# Mutating a minibinder against a bacterial 8-oxo-dGTP diphosphatase

The target, a bacterial 8-oxo-dGTP diphosphatase: MRRAEVYRFGLTNFRVVNAFLENAEGKLWIPRRTAEKKLIPLGLDTSMGGHVKSGETYEEAFARELQEELGLELMNVNWNEIGYLSPHMDGVTAFMKVYRIEMDSTPPYNRHDFIEAFWLTPKEIRKKLNEGDCGKDDLSRLLDRFYGD

The starting design, a 94-residue minibinder: SFFLSPEQQEQFEALKQVVFDALLADPEFRREHEEEIEEGGEAGMIRILFSEAEYRERARRVLKEVLQEVDGGVTPEEAETMAEDIVAMIEAER

The two are predicted to dock like this:
């Protein structure tokens, strides 16, 4: 494939953002995906995630996905980047930036994306996954990396 | 190990070919490795790429440049990290 072909197609699905909402008690906001999702229907997910569009920075994608999935404006939340991960180095499914948002209340999340959600400690999330809940793609690896015991 | 979606794999293959084309554009490179280029196919190009540190460095620079040219949302620091990981992905195919 030529440089011109790379230009024509862009880097679609090559970069991803993920985030965790964390409250003052150290619990994470963990949604359950709707039954209509093609990937891992009714599974547990990170608090927010999505692909970075061609021409977007990671932070622009973070802001856009935060609004679309959780109804939150980035300028109104206390957040920070907690990591950068890559497929070869970290075994994740894409080049990704991971963010943390400090928040004590349940966001006005998009009901087309999530049917319910929980405030859970990392240990409780792992217990749900061990007891039969499926997790989206990198959920377990991100918990281990950023919220390990 | 890493697992790419079909679309990501297609984009990885395109970036890999950009690296090979950059090396092949150098007449001294072509002369030095004429037989392996002709006979070795992709596997031969990968062996050559990792035979010298200078070739690896050329690959990294080309990838950093291309990543930023293809996607204006990629910063220089991000492009460097991505380029290093992509070079490692190519090496894993050796």
């Amino acid at each position: 494939m030529r440089r011109a072909e790379v230009y024509r197609f862009g880097l679609t699905n090559f970069r991803v953002v993920n985030a965790f909402l964390e409250n003052a008690e150290g619990k994470l906001w963990i949604p359950r995906r709707t039954a209509e999702k093609k990937l891992i229907p009714l599974g547990l997910d990170t608090s927010m995630g999505g692909h970075v569009k061609s021409g977007e920075t990671y932070e622009e994608a973070f802001a856009r996905e935060l609004q679309e999935e959780l109804g939150l404006e980035l300028m109104n939340v206390n957040w920070n980047e907690i990591g950068y991960l890559s497929p070869h180095m970290d075994g994740v499914t894409a080049f990704m930036k991971v963010y943390r948002i400090e928040m004590d209340s349940t966001p006005p999340y998009n009901r087309h994306d999530f049917i319910e959600a929980f405030w859970l400690t990392p240990k409780e999330i792992r217990k749900k996954l061990n007891e039969g809940d499926c997790g989206k793609d990198d959920l377990s690896r991100l918990l281990d990396r950023f919220y390990g015991d | 190990s890493f697992f790419l979606s079909p679309e990501q794999q297609e984009q990885f293959e395109a970036l890999k070919q950009v690296v090979f084309d950059a090396l092949l554009a150098d007449p001294e490179f072509r002369r030095e490795h004429e037989e392996e280029i002709e006979e070795g196919g992709e596997a031969g190009m990968i062996r050559i790429l990792f035979s010298e540190a200078e070739y690896r460095e050329r690959a990294r620079r080309v990838l950093k440049e291309v990543l930023q040219e293809v996607d204006g949302g990629v910063t220089p620091e991000e492009a460097e990290t991505m380029a290093e990981d992509i070079v490692a992905m190519i090496e894993a195919e050796r």

The site is built largely from target loops, including Gly10 to Phe14, Ser54 to Thr57 and Ser86 to Met89, alongside the strand residues Arg15, Tyr84, Leu85, Phe95 and Lys97. The binder's helix 1 lies against target Leu11 and Phe14, and its helix 4 meets target Arg3, Val6 and Tyr7. Its helix 5 runs from target Tyr58 and Lys97 across Phe95 to His88.

Structures and shifts in binding alike come from computation, and no measurement has confirmed them. Each round is compared with the baseline, the best design so far, and mutations carry forward only when they produce a new baseline.

## Round 1: S1G, V62Y and M82L

Q: Binder Ser1 grazes target Pro87 and Gly91, binder Val62 grazes target Arg3, and binder Met82 rests against target Phe14, Arg15 and Phe95. What do S1G, V62Y and M82L do together?

A: They are predicted to diminish binding. No reliable bound structure emerges, so contacts cannot explain the result. Met82 has the most interface to lose, but any of the three mutations could be responsible.

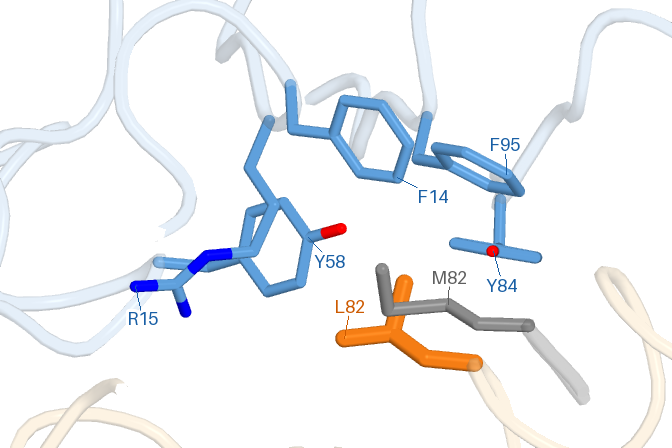
M82L is shown with the old side chain in gray, the new one in orange, and target Phe14, Arg15, Tyr58, Tyr84 and Phe95 in blue. These views use one predicted model apiece and draw its polar contacts as dashes; the text follows the consensus of the predictions, so the two can differ.

## Round 2: Q11A

Q: Gln11, in binder helix 1, lies against target Leu11 and Phe14 and hydrogen bonds to the backbone of target Thr12. What happens when Q11A shortens it?

A: The mutation is predicted to diminish binding. The binder cannot be placed with confidence, but alanine's methyl group is plausibly too small to cover this hydrophobic patch.

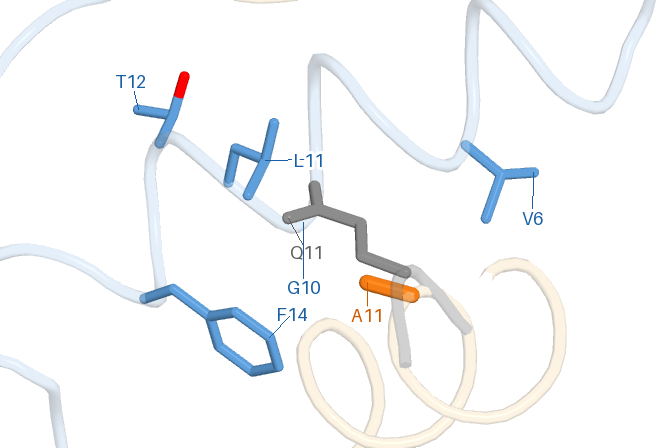
Q11A is shown with target Leu11, Thr12 and Phe14.

## Round 3: T81F

Q: Thr81, in binder helix 5, touches target Tyr84. How does T81F, which puts an aromatic ring here, fare?

A: It is predicted to boost binding greatly and becomes the baseline. Phe81 keeps target Tyr84 and also reaches Leu85, Ser86, Met89 and Phe95. Nearby, binder Glu78, Asp85 and Met89 gain contact with target Tyr84, Met89 and Phe95, respectively. The broad ring probably fills a largely hydrophobic space that threonine leaves open, helping the whole helix settle.

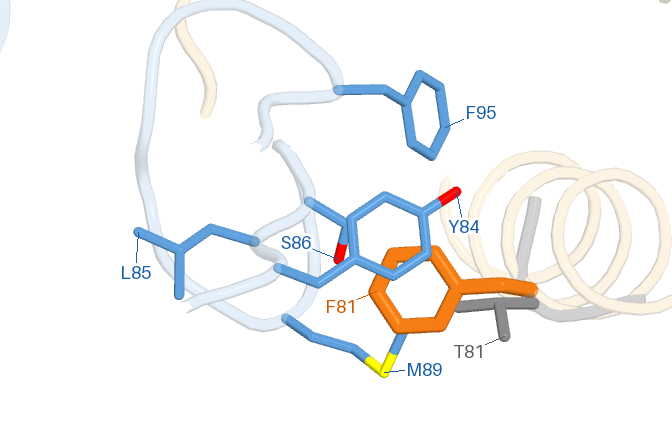
T81F is shown with target Tyr84, Leu85, Ser86, Met89 and Phe95.

## Round 4: E13Y

Q: Glu13, in binder helix 1, has no lasting contact with the target. What does E13Y do?

A: Predicted binding is about the same, and the baseline stays. Tyr13 only brushes target Met1. Elsewhere, binder Phe3 gains target Val92 while other contacts lapse, including binder Phe2 with target Pro87. Position 13 seems too peripheral for a ring to matter.

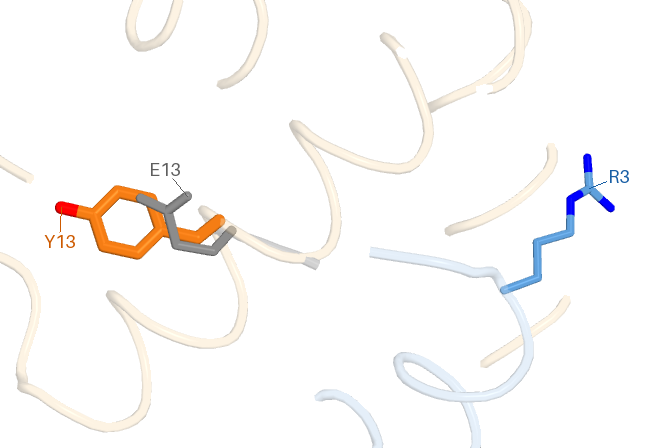
E13Y is shown with target Arg3.

## Round 5: Q17H

Q: Binder Gln17, a turn further along helix 1, also lacks a steady target partner. What follows from Q17H?

A: Predicted binding is essentially unchanged. His17 finds no partner either, which likely explains the result, although binder Asp85 loses touch with target Met89.

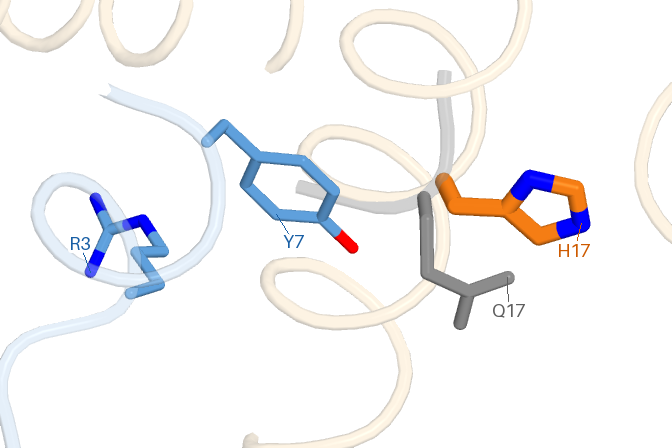
Q17H is shown with target Arg3 and Tyr7.

## Round 6: E13D

Q: E13D shortens binder Glu13, which has no regular target contact, while preserving its charge. What is the effect?

A: Modelled binding holds level. Asp13 also stays clear of the target, consistent with a position that contributes little to the interface.

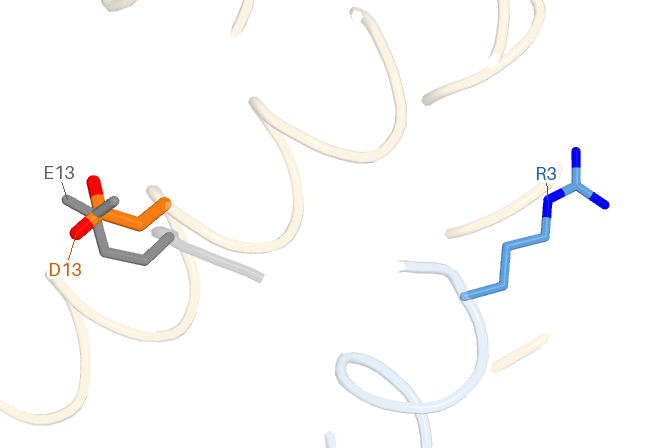
E13D is shown with target Arg3.

## Round 7: Q11L, F81L and D85E

Q: Binder Gln11 touches target Leu11 and Phe14, while binder Phe81 spans the patch from target Tyr84 to Phe95. Binder Asp85 hydrogen bonds to target Ser86 and the backbone of His88 and Met89. How do Q11L, F81L and D85E fare?

A: Together they are predicted to diminish binding. Binder Leu11 adds contact with target Gly10, but Leu81 reaches only target Tyr84, and Glu85 loses the bond to target Met89. The losses on helix 5 are a plausible cause, though this round cannot separate the mutations.

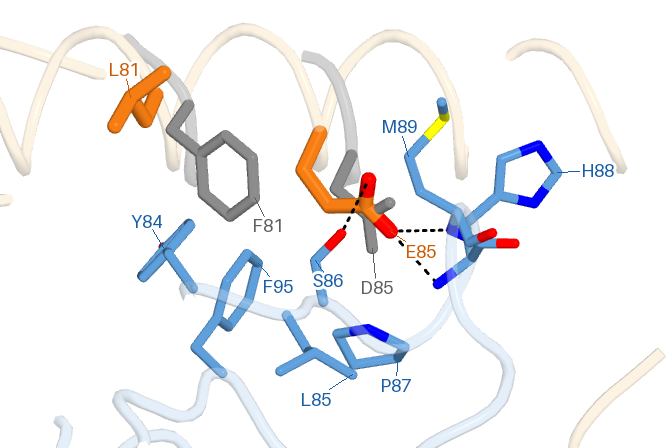
D85E and F81L are shown with target Tyr84, Ser86, His88, Met89 and Phe95.

## Round 8: E78P

Q: Glu78, in binder helix 5, forms a salt bridge with target Lys97 and leans on target Tyr58 and Tyr84. What does E78P do?

A: It is predicted to diminish binding sharply, and no dependable bound arrangement emerges. Proline cannot form the salt bridge, a likely cost, and its ring may also disturb the local backbone.

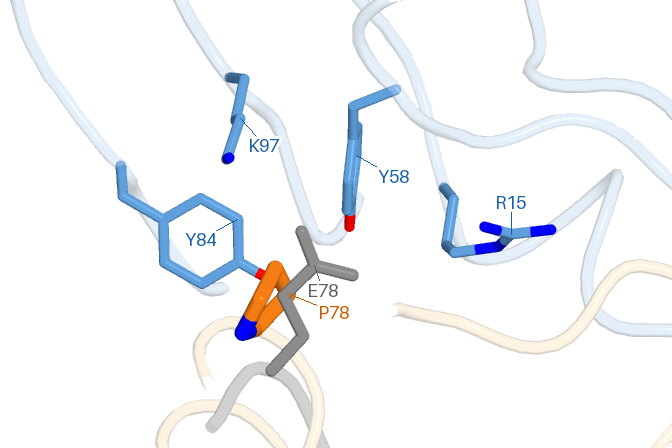
E78P is shown with target Arg15, Tyr58, Tyr84 and Lys97.

## Round 9: F2Y, V66F and F81M

Q: The binder's loop residue Phe2 touches target Pro87 and His88, its Val66 in helix 4 currently has no steady partner, and its Phe81 covers the patch around target Tyr84 and Phe95. What comes of F2Y, V66F and F81M?

A: The combination is predicted to diminish binding greatly. Tyr2 adds target Gly91, and Phe66 meets target Arg3, Val6 and Tyr7, but Met81 retains only target Tyr84. The new contacts may fail to make up for the missing ring, or may bring costs of their own.

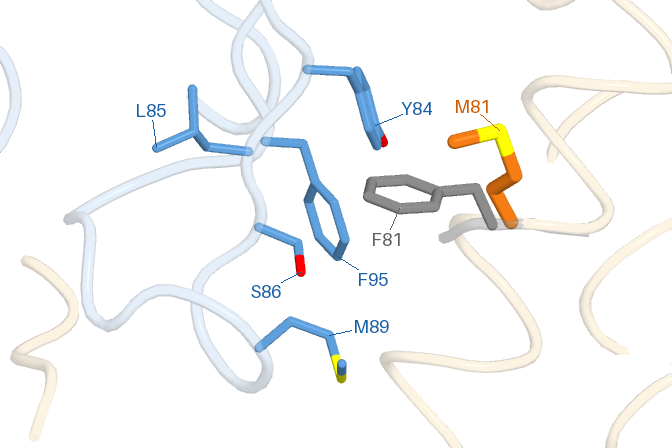
F81M is shown with target Tyr84, Leu85, Ser86, Met89 and Phe95.

## Round 10: A88M

Q: Ala88, in binder helix 5, sits against target His88. What happens when A88M lengthens it?

A: Computed binding stays about level. Met88 touches target His88 and Met89, while binder Gln8 loses some contact with target Asn13. The position appears to have room for a longer side chain without rewarding it.

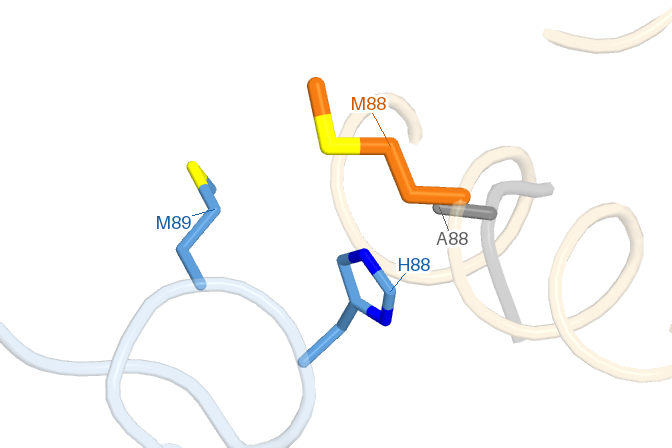
A88M is shown with target His88 and Met89.

## Round 11: F81E

Q: Binder Phe81 contacts target Tyr84, Leu85, Ser86, Met89 and Phe95. How does F81E, which introduces a negative charge, fare?

A: This mutation is predicted to diminish binding steeply. Glu81 keeps only target Tyr84, and the neighboring contacts that arrived with Phe81 disappear. Glutamate probably covers too little of the patch, and its charge would be costly to bury there.

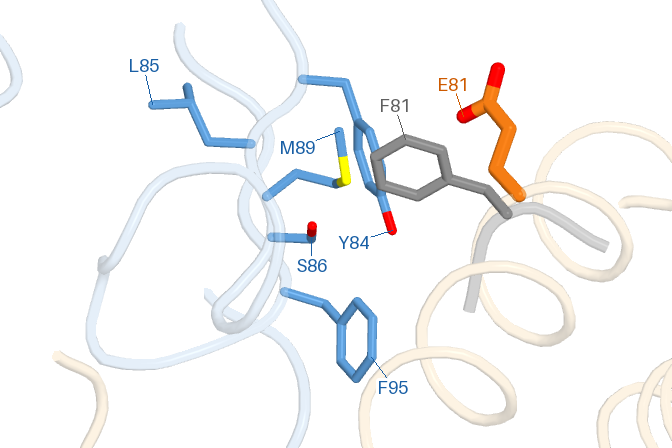
F81E is shown with target Tyr84, Leu85, Ser86, Met89 and Phe95.

## Round 12: A53P, A92D and E93L

Q: Binder Ala53 in helix 4 and Glu93 in helix 5 have no steady target contacts, while binder Ala92 just grazes target His88. What do A53P, A92D and E93L do?

A: They are predicted to boost binding, and all three join the baseline. Asp92 hydrogen bonds to target His88, whereas Pro53 and Leu93 stay off the interface. A carboxylate is a good acceptor for a histidine NH, so the new bond may explain the gain, but its contribution is not isolated.

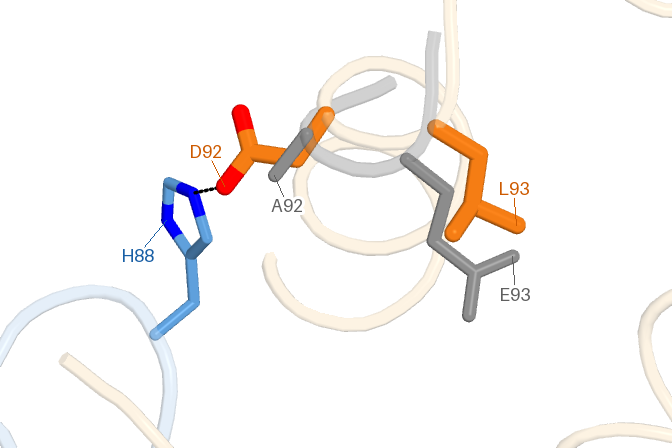
A92D and E93L are shown with target His88.

## Round 13: Q11N, D71R and M89N

Q: Asp71, in a binder loop, forms a salt bridge with target Arg15 and hydrogen bonds to the backbone of target Gly55. Binder Gln11 contacts target Leu11, Thr12 and Phe14, and binder Met89 touches target His88. What follows from Q11N, D71R and M89N?

A: The set is predicted to diminish binding greatly. Asn11 and Arg71 find new hydrogen bonds to the target backbone, and Asn89 still touches target His88. However, Arg71 puts a positive charge beside target Arg15. Trading attraction for repulsion is a likely cost, though the asparagines may contribute.

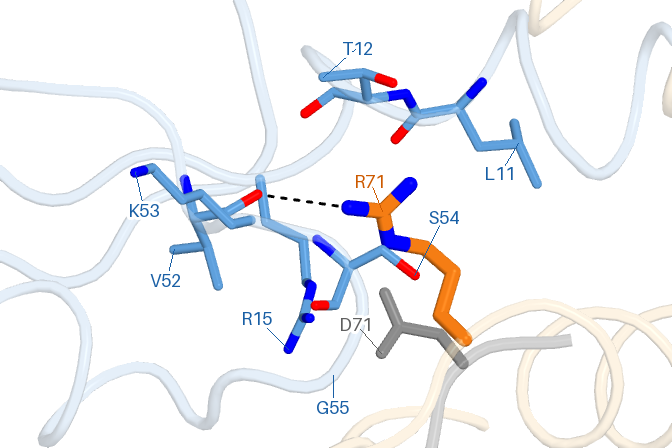
D71R is shown with target Leu11, Arg15, Val52, Ser54 and Gly55.

## Round 14: L15Y, E78Q and D85Y

Q: Binder Leu15, in helix 1, touches target Phe14. Binder Glu78 pairs with target Lys97, and binder Asp85 hydrogen bonds to the target's Ser86 to Met89 loop. How do L15Y, E78Q and D85Y fare?

A: They are predicted to diminish binding severely, leaving the binder's placement uncertain. Removing both carboxylates probably disrupts the polar attachments of helix 5, but there are no reliable contacts to apportion the blame.

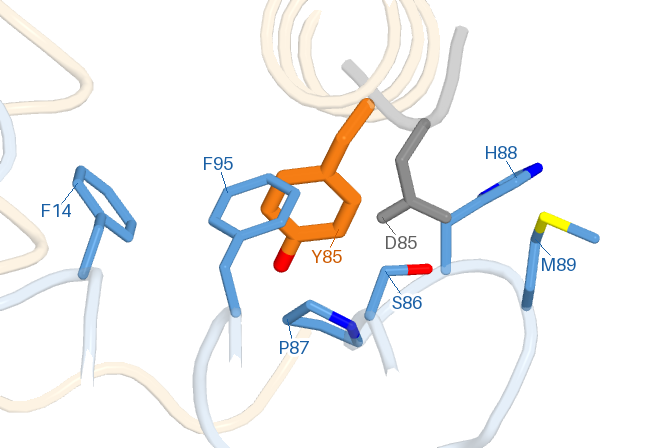
D85Y is shown with target Ser86, His88, Met89 and Phe95.

## Round 15: M82F

Q: Met82, in binder helix 5, nestles against target Phe14, Arg15 and Phe95. What does M82F do among these aromatic neighbors?

A: It is predicted to diminish binding greatly. Phe82 keeps those partners and adds target Tyr58 and Tyr84. Meanwhile, binder Glu78 loses target Lys97 and Tyr84 and pairs with Arg15 instead, and binder Leu15 loses target Phe14. The rigid ring seems to displace useful interactions that flexible methionine accommodates.

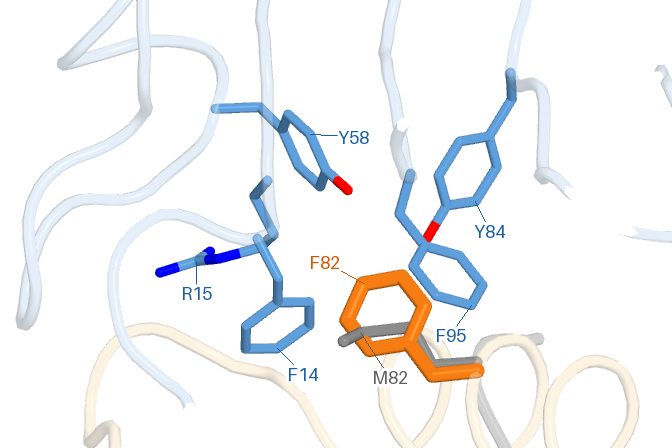
M82F is shown with target Phe14, Arg15, Tyr58, Tyr84 and Phe95.

## Round 16: E78V

Q: Binder Glu78 lies against target Tyr58 and Tyr84 while pairing with Lys97. What happens when E78V makes it hydrophobic?

A: The swap is predicted to diminish binding sharply. Val78 touches only target Tyr58. Like proline and glutamine, valine cannot form a salt bridge, which suggests that the pairing with target Lys97 matters.

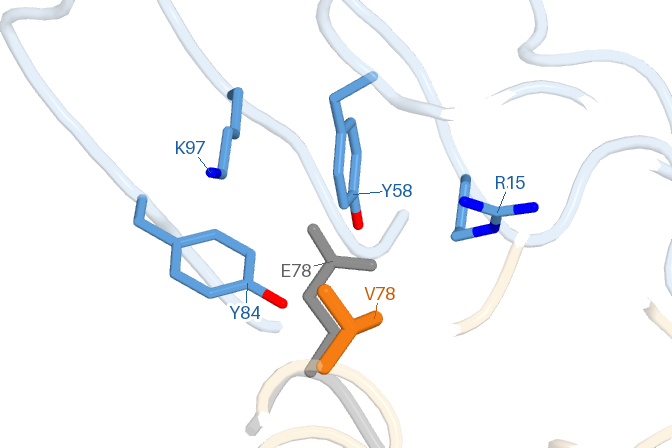
E78V is shown with target Arg15, Tyr58, Tyr84 and Lys97.

## Round 17: Q11L

Q: Binder Gln11 rests on target Leu11 and Phe14 and hydrogen bonds to the backbone of Thr12. What does Q11L do alone?

A: It is predicted to boost binding and becomes the baseline. The new leucine gives up the hydrogen bond but keeps both hydrophobic partners. Binder Leu4 replaces Leu15 against target Phe14, binder Glu78 adds a salt bridge to target Arg15, and binder Glu65 and Val66 lose target Arg3.

Leucine probably suits this greasy patch better than polar glutamine or tiny alanine. In round 7, the accompanying mutations may have masked its benefit.

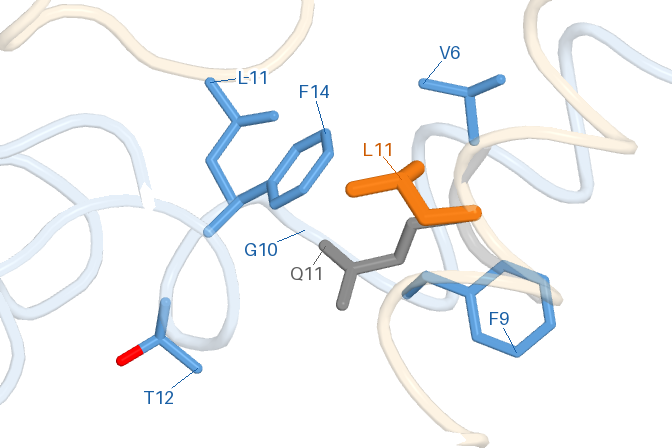
Q11L is shown with target Gly10, Leu11, Thr12 and Phe14.

## The final design: Q11L, A53P, T81F, A92D and E93L

The best design overall comes from round 17: SFFLSPEQQELFEALKQVVFDALLADPEFRREHEEEIEEGGEAGMIRILFSEPEYRERARRVLKEVLQEVDGGVTPEEAEFMAEDIVAMIEDLR

Together, its five mutations are predicted to boost binding greatly over the start, and its interface is modelled with confidence.

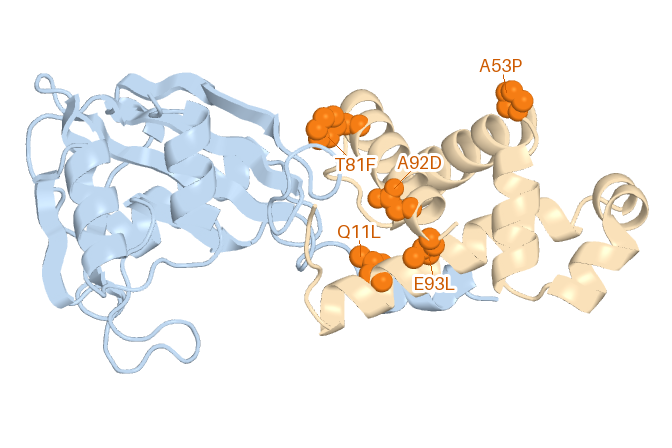
The final complex shows the target in pale blue, the binder in pale orange, and the side chains that differ from the start as orange spheres.

## What this target wants from a binder

The predictions favor a helix 5 with a hydrophobic center flanked by acidic residues. Binder position 81 does best with phenylalanine, which spans target Tyr84 to Phe95, whereas threonine, leucine, methionine and glutamate reach only Tyr84. Beside it, flexible Met82 is preferred. On helix 1, leucine at position 11 suits target Leu11 and Phe14.

The favored polar contacts link binder Glu78 to target Lys97, binder Asp71 to target Arg15, binder Asp85 to the target's Ser86 to Met89 loop, and binder Asp92 to target His88. The evidence is clearest for Glu78, since the other three change only in combinations.

The predictions argue against losing the ring at binder position 81, adding one at 82, removing the charge at 78 or trimming 11 to alanine, and more tentatively against a positive charge near target Arg15. The mutations tried at binder positions 13, 17 and 88 make little difference. Extra contacts alone do not ensure better predicted binding, so check what a larger side chain displaces as well as what it touches.